Q: How does an antibody grip a surface where arginines and lysines mix with acidic residues, a small hydrophobic patch and cysteine-bearing loops? That is the problem at this site on large ribosomal subunit protein uL24 from Roseiflexus sp.

The target sequence is: MHVKTGDEVLIITGKDRGKRGKIKEARPKEQRVIVEGLNIVKRHMKPRGPTRPGGIIEMEAPIHVSNVMLICPTCGRASRTGHRFLEETDHKGRPKKVRYCKACDAVIDE

The starting antibody Fv is: VH: QVQLVQSGAEVKKPGASVKVSCKAFGYTFTKSVIHWVRQAPGQGLEWVGWIDPKKGKTNYAQKFQGRVTMTRDTSISTAYMELSRLRSDDTAVYYCARYVGGPELKIIWGQGTMVTVSS VL: DIQMTQSPSSVSASVGDRVTIACRASESIIILLNWYQQRPGKAPQLLIYAASRLASGVPSRFSGSGSGTDFTLTINSLQPEDFATYYCQQDLDDPLTFGGGTKLEIK

Backbone model:
Amino acid sequence: MHVKTGDEVLIITGKDRGKRGKIKEARPKEQRVIVEGLNIVKRHMKPRGPTRPGGIIEMEAPIHVSNVMLICPTCGRASRTGHRFLEETDHKGRPKKVRYCKACDAVIDE
Amino acid sequence: QVQLVQSGAEVKKPGASVKVSCKAFGYTFTKSVIHWVRQAPGQGLEWVGWIDPKKGKTNYAQKFQGRVTMTRDTSISTAYMELSRLRSDDTAVYYCARYVGGPELKIIWGQGTMVTVSS
Amino acid sequence: DIQMTQSPSSVSASVGDRVTIACRASESIIILLNWYQQRPGKAPQLLIYAASRLASGVPSRFSGSGSGTDFTLTINSLQPEDFATYYCQQDLDDPLTFGGGTKLEIK
């Protein structure tokens, strides 16, 4: 996925189009993310014991990653991302793979 | 508060060079790209390019390739735009600007620097 | 390069009028369209971003719409302080490009 937990993203489709928010949870297997305060849906919840009476709750529903764009922390633009290898290596001697912003060429994963 | 403060107005002759400064306040200078935009008198806005102050990387509009150089001095949080081989149609107000992230987009502009090129 | 075509180049209108300004991109820019207001002698100020989102402090009489290539700025009840020049700008790709501007004159 081109986005990770903690990234700021722009929503490009649907009811939240044009809104920005932080990813609180990434779900790589679903290709979806949970964005703080966005894609709010109403769920009918059945009672679950004496402390959980049920009712209608608002919750953040997952958003498919094709409907978000990363907001680059360096240039502040909603941008496409690429990958590159740094000269630095990880603990196994492999070049570090990082995301970069295609709008300003800055490394995102620093 | 976040602020960009530019150097004062310049008057130059054709063939000379000009170097405009843009000093950043209220944020970590190396964490944000600086854009340069110009506006000739009575005309629209024209993007000149950007500089990433951290690594010094630049991108220039094709029209300015070979004549513009953007640099920075991180010790004084200042970006520079130098335009060489000036001609009369380079007369313009030159702005620096940056994006500010968050839940909504903000853009901070410098106050502008008038550069007049006349013989 | 993405060309931005803005129309009309000028508008003359009265206080209270509804004014609409159009901006067209030469290729899809998704929703990455900013609108700026510029008063004489001042730097531009961000009015709308992401085609439709009001910047902080912008009155609700301003609105933006569109996606892809066709975008619109609307002022629903023109006020005397809205006398300015308005620019659209695509924010998808370098070089960043602006529309030619619309000068709004209040009768």

A: It has to match charge and shape together. The structures and binding effects discussed here are all computed predictions, with no experimental measurement behind them. Numbering runs sequentially along each chain, not by an antibody scheme. Binder residues are labelled VH or VL, and unlabelled residues belong to the target.

At the start, VL Ile30, VL Ile31 and VL Leu32 cover the hydrophobic patch of Leu10, Ile12 and Met69. VL Asp91 and VL Asp94 form salt bridges with Arg77, while VH Lys54 pairs with Glu110 and VH Lys57 with Asp105. Each variant is made from the best design so far, the incumbent, and compared with it.

Q: What happens with VH Pro103→Arg and VL Ser52→Asn together?

A: The proline, in CDR-H3, only grazes Arg20, and the serine, in CDR-L2, just reaches Arg17. The modelled interface improves, and this variant becomes the incumbent. VH Arg103 forms a salt bridge with Glu36, while VL Asn52 brushes Arg17 and Gly18. The new charge pair is a possible reason, but neither mutation can take the credit alone.

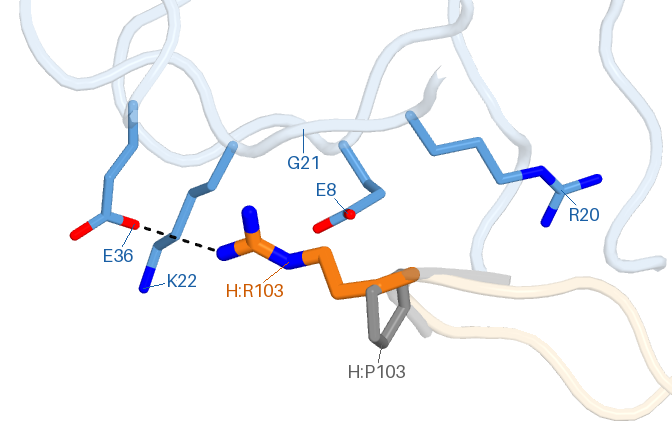
VH Pro103→Arg, with the old side chain gray, the new one orange, and target residues including Glu8, Arg20 and Glu36 blue. Each close-up shows one of several predicted models, with close polar atoms joined by dashes; some don't hold up in repeat predictions, and the text doesn't count them.

Q: And VH Val33→His with VL Asp91→Ile?

A: The CDR-H1 valine lies against Thr74 and Cys75, sharing a backbone hydrogen bond with Thr74, and the CDR-L3 aspartate pairs with Arg77. The variant ranks about the same, so the incumbent stays. VH His33 keeps only the Cys75 contact, and VL Ile91 hardly meets Arg77. New contacts elsewhere, such as a hydrogen bond from VH Lys57 to the Cys104 backbone, may offset the losses.

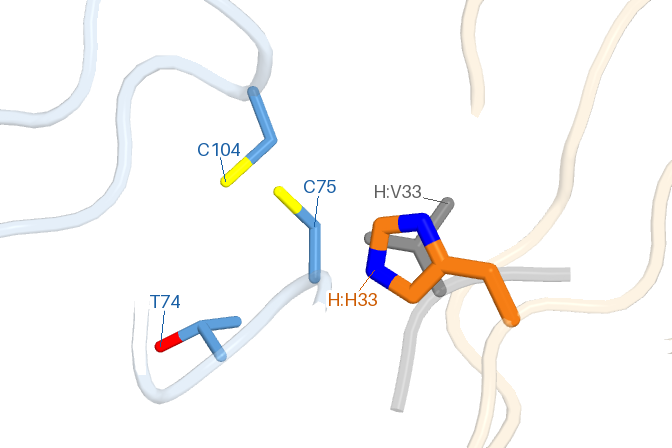
VH Val33→His beside target Thr74, Cys75 and Cys104.

Q: What does VL Asp94→Tyr do?

A: This is the other CDR-L3 aspartate paired with Arg77. The ranking hardly moves, and the mutation is not kept. Tyrosine hydrogen-bonds to Arg77 and rests against it, Cys75, Ala103 and Cys104, but VH Val33 loses its backbone bond to Thr74. It looks like an even trade of polar contacts for packing.

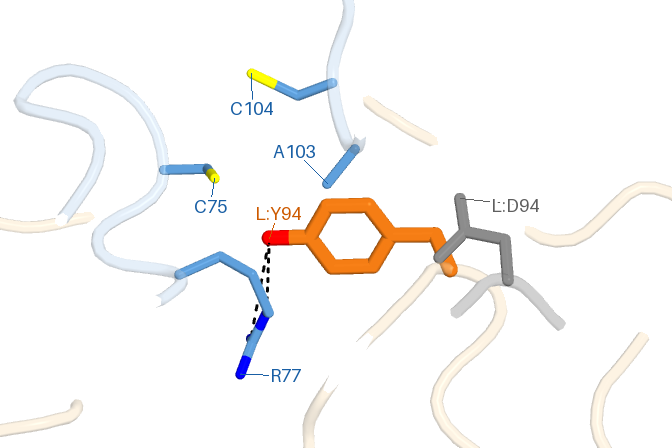
VL Asp94→Tyr among target Cys75, Arg77, Ala103 and Cys104.

Q: How about VL Tyr49→His?

A: This framework tyrosine makes only glancing contact with Gly18 and Arg20. The variant ranks level with the incumbent, which remains. Histidine just skims Arg20, so the position is probably too peripheral for this swap to matter.

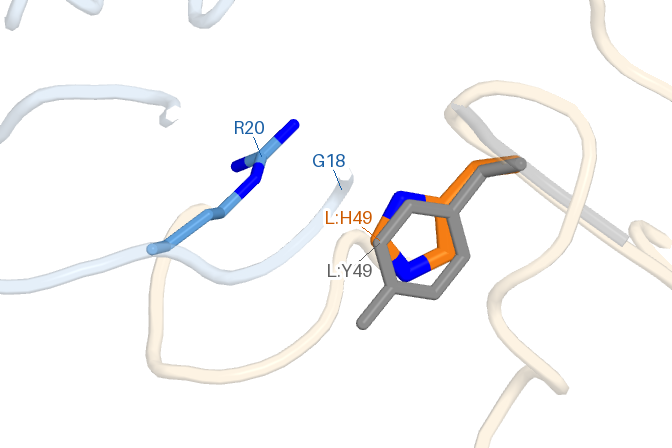
VL Tyr49→His near target Gly18 and Arg20.

Q: What comes of VL Asn52→Thr?

A: The asparagine lightly touches Arg17 and Gly18. The modelled interface is about as good as before, and asparagine stays. Threonine also brushes Arg17, suggesting that one small polar residue can stand in for another. The salt bridge between VH Arg103 and Glu36 disappears at no evident cost.

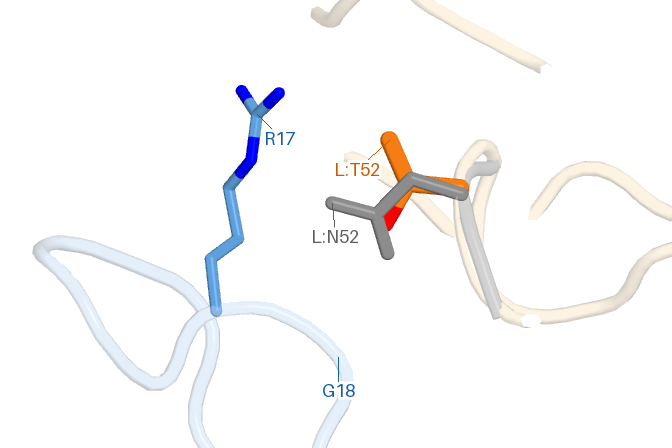
VL Asn52→Thr near target Arg17 and Gly18.

Q: And VH Leu105→Trp?

A: In the incumbent, this CDR-H3 leucine leans on Arg20. The variant ranks worse and is dropped. Tryptophan reaches both Arg20 and Arg77, but VH Arg103 parts from Glu36, and VH Lys57 loses its packing with Asp105 and sits near the like-charged Arg84. The large ring may shift the wider fit.

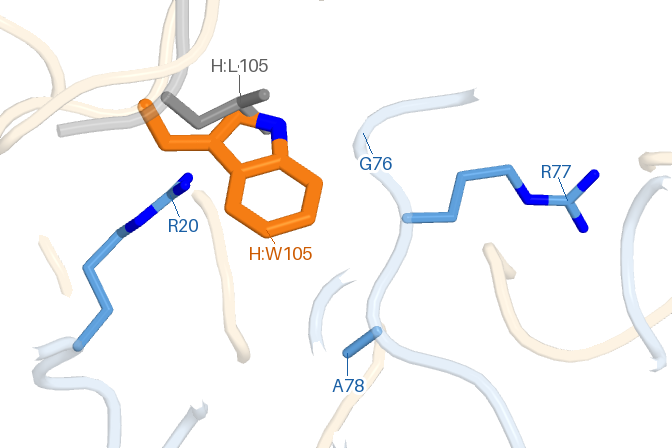
VH Leu105→Trp with target Arg20, Gly76, Arg77 and Ala78.

Q: What about VH Gly101→Ala, in the same loop?

A: The glycine has only a faint contact with Arg20. With alanine the design ranks better and becomes the incumbent. The new residue sits lightly against Cys72, Pro73 and Gly76, while some contacts elsewhere go, including the Glu36 salt bridge. The contacts alone do not explain the gain. The methyl group may fill a little space or restrict a flexible loop.

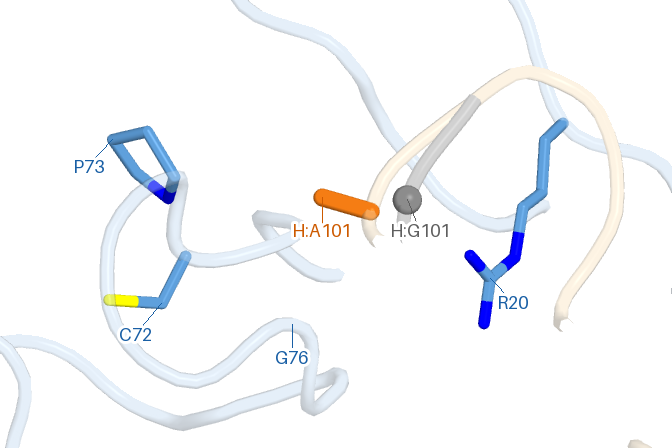
VH Gly101→Ala with target Arg20, Cys72, Pro73 and Gly76.

Q: How does VL Asp91→Trp fare?

A: The aspartate still holds its salt bridge to Arg77. The modelled interface deteriorates sharply, so the incumbent stands. Tryptophan lies against Arg77, but VH Tyr99 comes away from Gly76 and Arg77, and VL Ile31 from Leu10. Since the earlier variant with isoleucine here also lacks the bridge and holds level, bulk seems a likelier cause than lost charge alone.

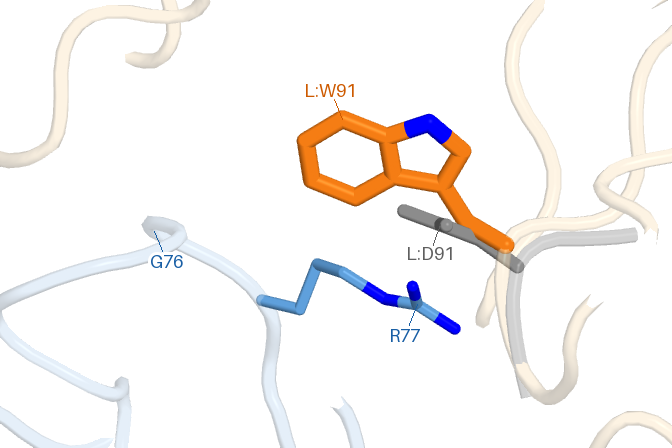
VL Asp91→Trp beside target Gly76 and Arg77.

Q: What of VH His35→Tyr together with VH Lys57→His?

A: VH His35, in CDR-H1, scarcely reaches Arg77, whereas VH Lys57, in CDR-H2, lies along Asp105 and forms a salt bridge with it. The pair ranks worse and is set aside. VH Tyr35 grazes Cys75 and Arg77, and VH His57 keeps only a trace of contact with Asp105. The missing bridge may be responsible, though the two effects cannot be separated.

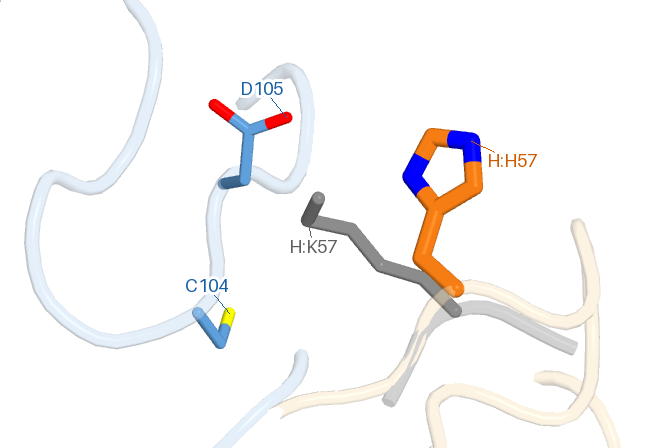
VH Lys57→His beside target Cys104 and Asp105.

Q: And VL Ile30→Tyr?

A: This CDR-L1 isoleucine sits against Ile12 in the hydrophobic patch. The variant ranks far worse, and isoleucine is retained. Tyrosine finds no stable contact with the target, and neighbouring VL Ile31 loses Leu10. The patch appears to suit a compact aliphatic side chain better than a long ring with a polar tip.

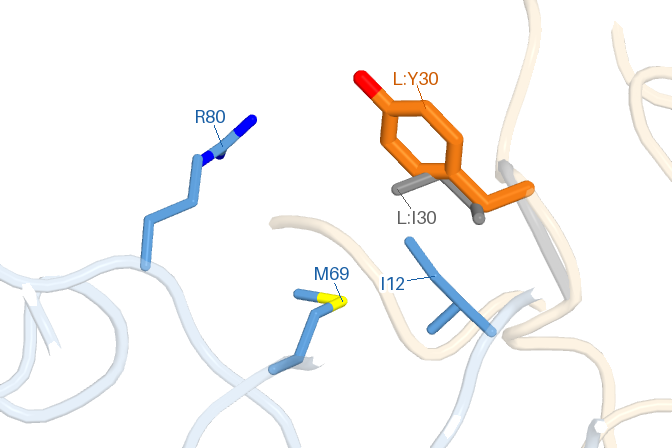
VL Ile30→Tyr with target Ile12, Met69 and Arg80.

Q: What happens when VH Tyr99→Phe accompanies VL Arg53→Gln?

A: The CDR-H3 tyrosine covers Gly76 and Arg77. The CDR-L2 arginine rests on Gly18 and Lys19, close to that lysine's positive charge. The ranking is essentially unchanged, and the pair is not adopted. VL Gln53 keeps the packing without the like charge, while VH Phe99 only skims Cys75 and Gly76. A small gain and a small loss may cancel.

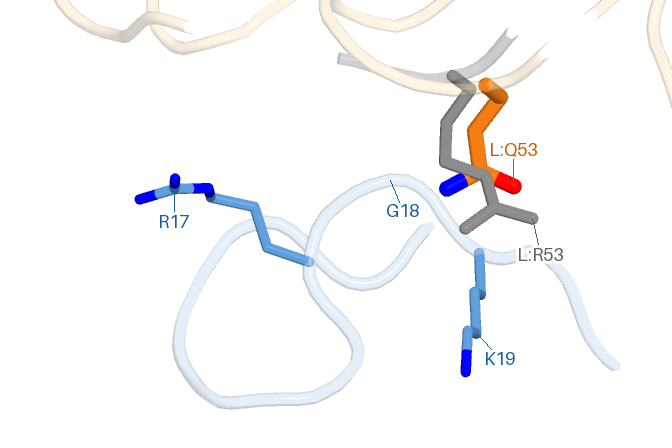
VL Arg53→Gln beside target Arg17, Gly18 and Lys19.

Q: What about VH Arg103→Pro, which restores the starting residue?

A: In the current incumbent, the arginine merely brushes Glu8 and Arg20. The modelled interface neither improves nor deteriorates appreciably, so arginine stays. Proline makes the same faint contacts. Arginine therefore seems dispensable in this background, which casts doubt on the Glu36 bridge as the source of the first gain.

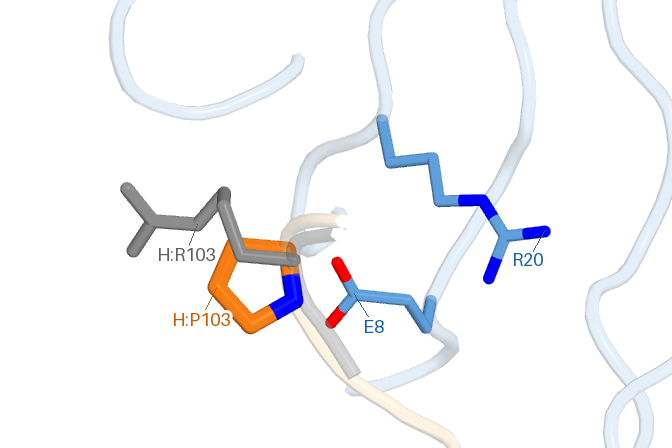
VH Arg103→Pro near target Glu8 and Arg20.

Q: And VH Leu105→Tyr?

A: The leucine now touches Arg20 and Gly76 only lightly. This variant ranks far worse and is discarded. Tyrosine presses on Arg20, but VL Ile31 loses its contact with Arg17, and VL Leu96 its contact with Arg77. As with tryptophan, an aromatic ring here seems to gain local contact at the expense of the fit elsewhere.

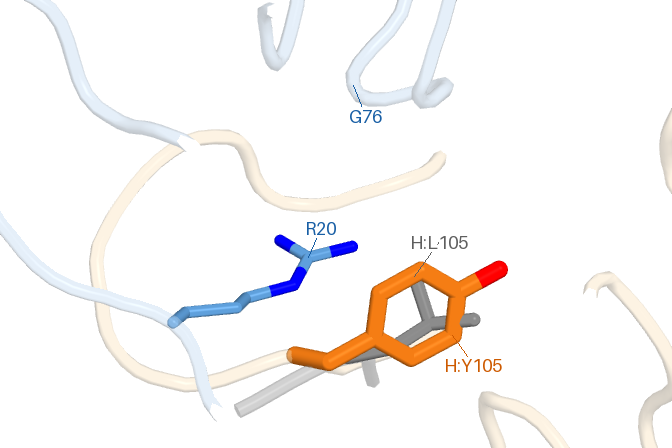
VH Leu105→Tyr near target Arg20 and Gly76.

Q: What does VL Arg53→Gln do on its own?

A: The arginine, as before, lies on Gly18 and the like-charged Lys19. The modelled interface improves slightly, making this the incumbent. Glutamine preserves both contacts, and VL Asn52 gains a hydrogen bond to the Arg17 backbone. Relief of charge repulsion is a plausible reason, perhaps helped by that bond.

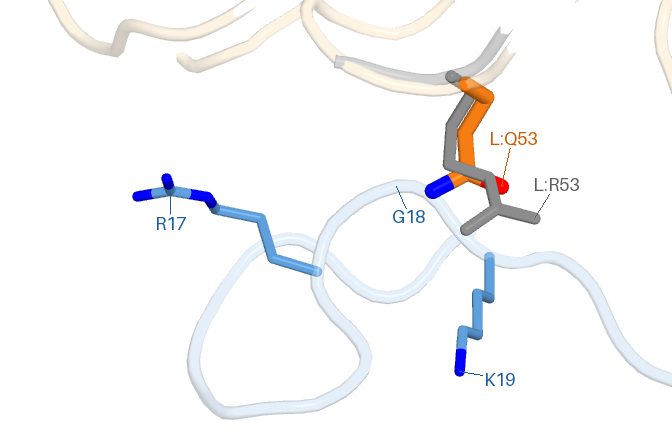
VL Arg53→Gln with target Arg17, Gly18 and Lys19.

Q: How do VH Lys54→Glu and VL Gln53→Tyr fare together?

A: The CDR-H2 lysine pairs with Glu110, and the glutamine sits on Gly18 and Lys19. The modelled interface deteriorates greatly, and neither mutation is kept. VL Tyr53 holds the same packing, but VH Glu54 has no lasting target contact. Reversing a charge that faces Glu110 is the likelier cause, although the tyrosine may contribute.

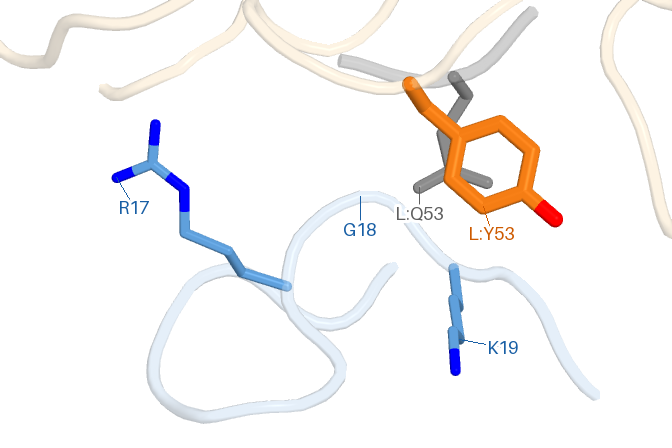
VL Gln53→Tyr beside target Arg17, Gly18 and Lys19.

Q: What follows from VH Gly102→Tyr?

A: This CDR-H3 glycine hydrogen-bonds to Arg20 through its backbone. The variant ranks worse, leaving the incumbent in place. Tyrosine lacks that bond and only grazes Glu8 and Arg20, while VH Arg103 lifts off Arg20 and Gly21. Glycine may allow a loop shape that a large side chain disturbs.

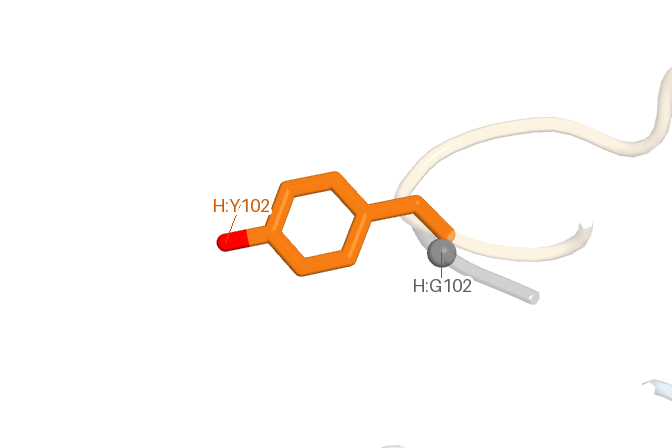
VH Gly102→Tyr, with no target residue close enough to be drawn.

Q: And VL Asn52→Ile?

A: The asparagine now hydrogen-bonds to the Arg17 backbone. The ranking shows no real change, and asparagine is retained. Isoleucine rests against Arg17 instead. Together with the threonine result, this suggests a tolerant position where the hydrogen bond is optional.

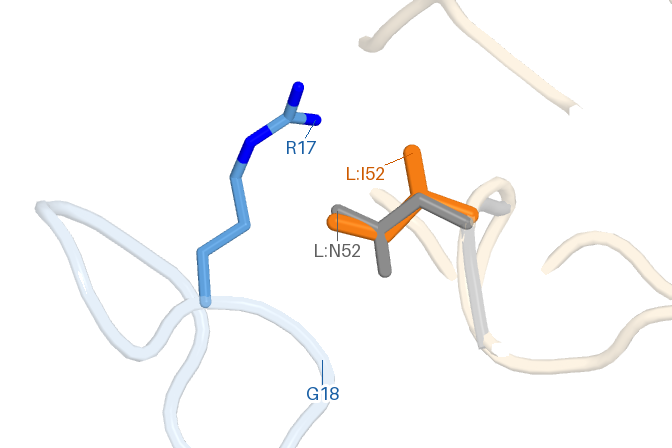
VL Asn52→Ile near target Arg17 and Gly18.

Q: Which design is best overall?

A: It carries VH Gly101→Ala, VH Pro103→Arg, VL Ser52→Asn and VL Arg53→Gln. It ranks far better than the start, and its interface is predicted with confidence. In this model, VH Ala101 sits against Pro73, and VH Arg103 pairs with Glu8 while lying along Arg20 and Gly21.

Its sequence is: VH: QVQLVQSGAEVKKPGASVKVSCKAFGYTFTKSVIHWVRQAPGQGLEWVGWIDPKKGKTNYAQKFQGRVTMTRDTSISTAYMELSRLRSDDTAVYYCARYVAGRELKIIWGQGTMVTVSS VL: DIQMTQSPSSVSASVGDRVTIACRASESIIILLNWYQQRPGKAPQLLIYAANQLASGVPSRFSGSGSGTDFTLTINSLQPEDFATYYCQQDLDDPLTFGGGTKLEIK

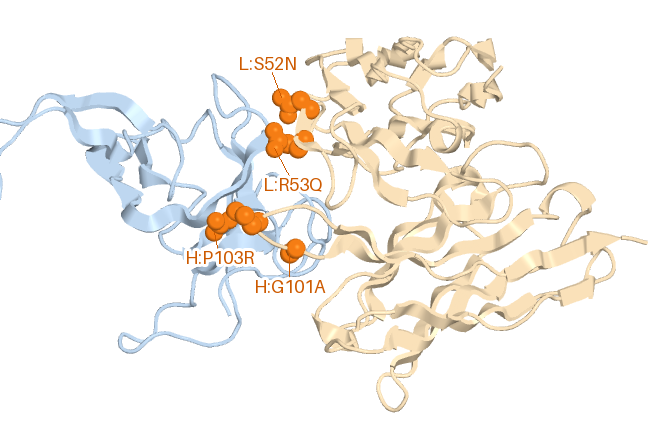
The whole final complex, with the target pale blue, the binder pale orange and the side chains that differ from the start as orange spheres.

Q: So what does this target want from a binder?

A: The predictions favor aliphatic side chains at VL positions 30 to 32, over Leu10, Ile12 and Met69, although only position 30 is probed directly. They also favor keeping lysines at VH 54 and 57, facing Glu110 and Asp105, on evidence from paired mutations. Arg77 is surrounded by VH Tyr99, VL Leu96 and the aspartates at VL 91 and 94, though either salt bridge appears replaceable when other contacts compensate.

In CDR-H3, the preference is for alanine at VH 101, glycine at VH 102 and leucine at VH 105. Neutral glutamine at VL 53 is slightly favored over arginine beside Lys19, while VL 49, VL 52 and VH 103 tolerate the alternatives tried.

The predictions argue against large aromatic residues at VL 30, VL 91, VH 102 and VH 105, and probably against an acid facing Glu110. Tyrosine is accommodated at VL 94, so the cost of a ring seems to depend on whether it fits without unsettling the rest of the interface.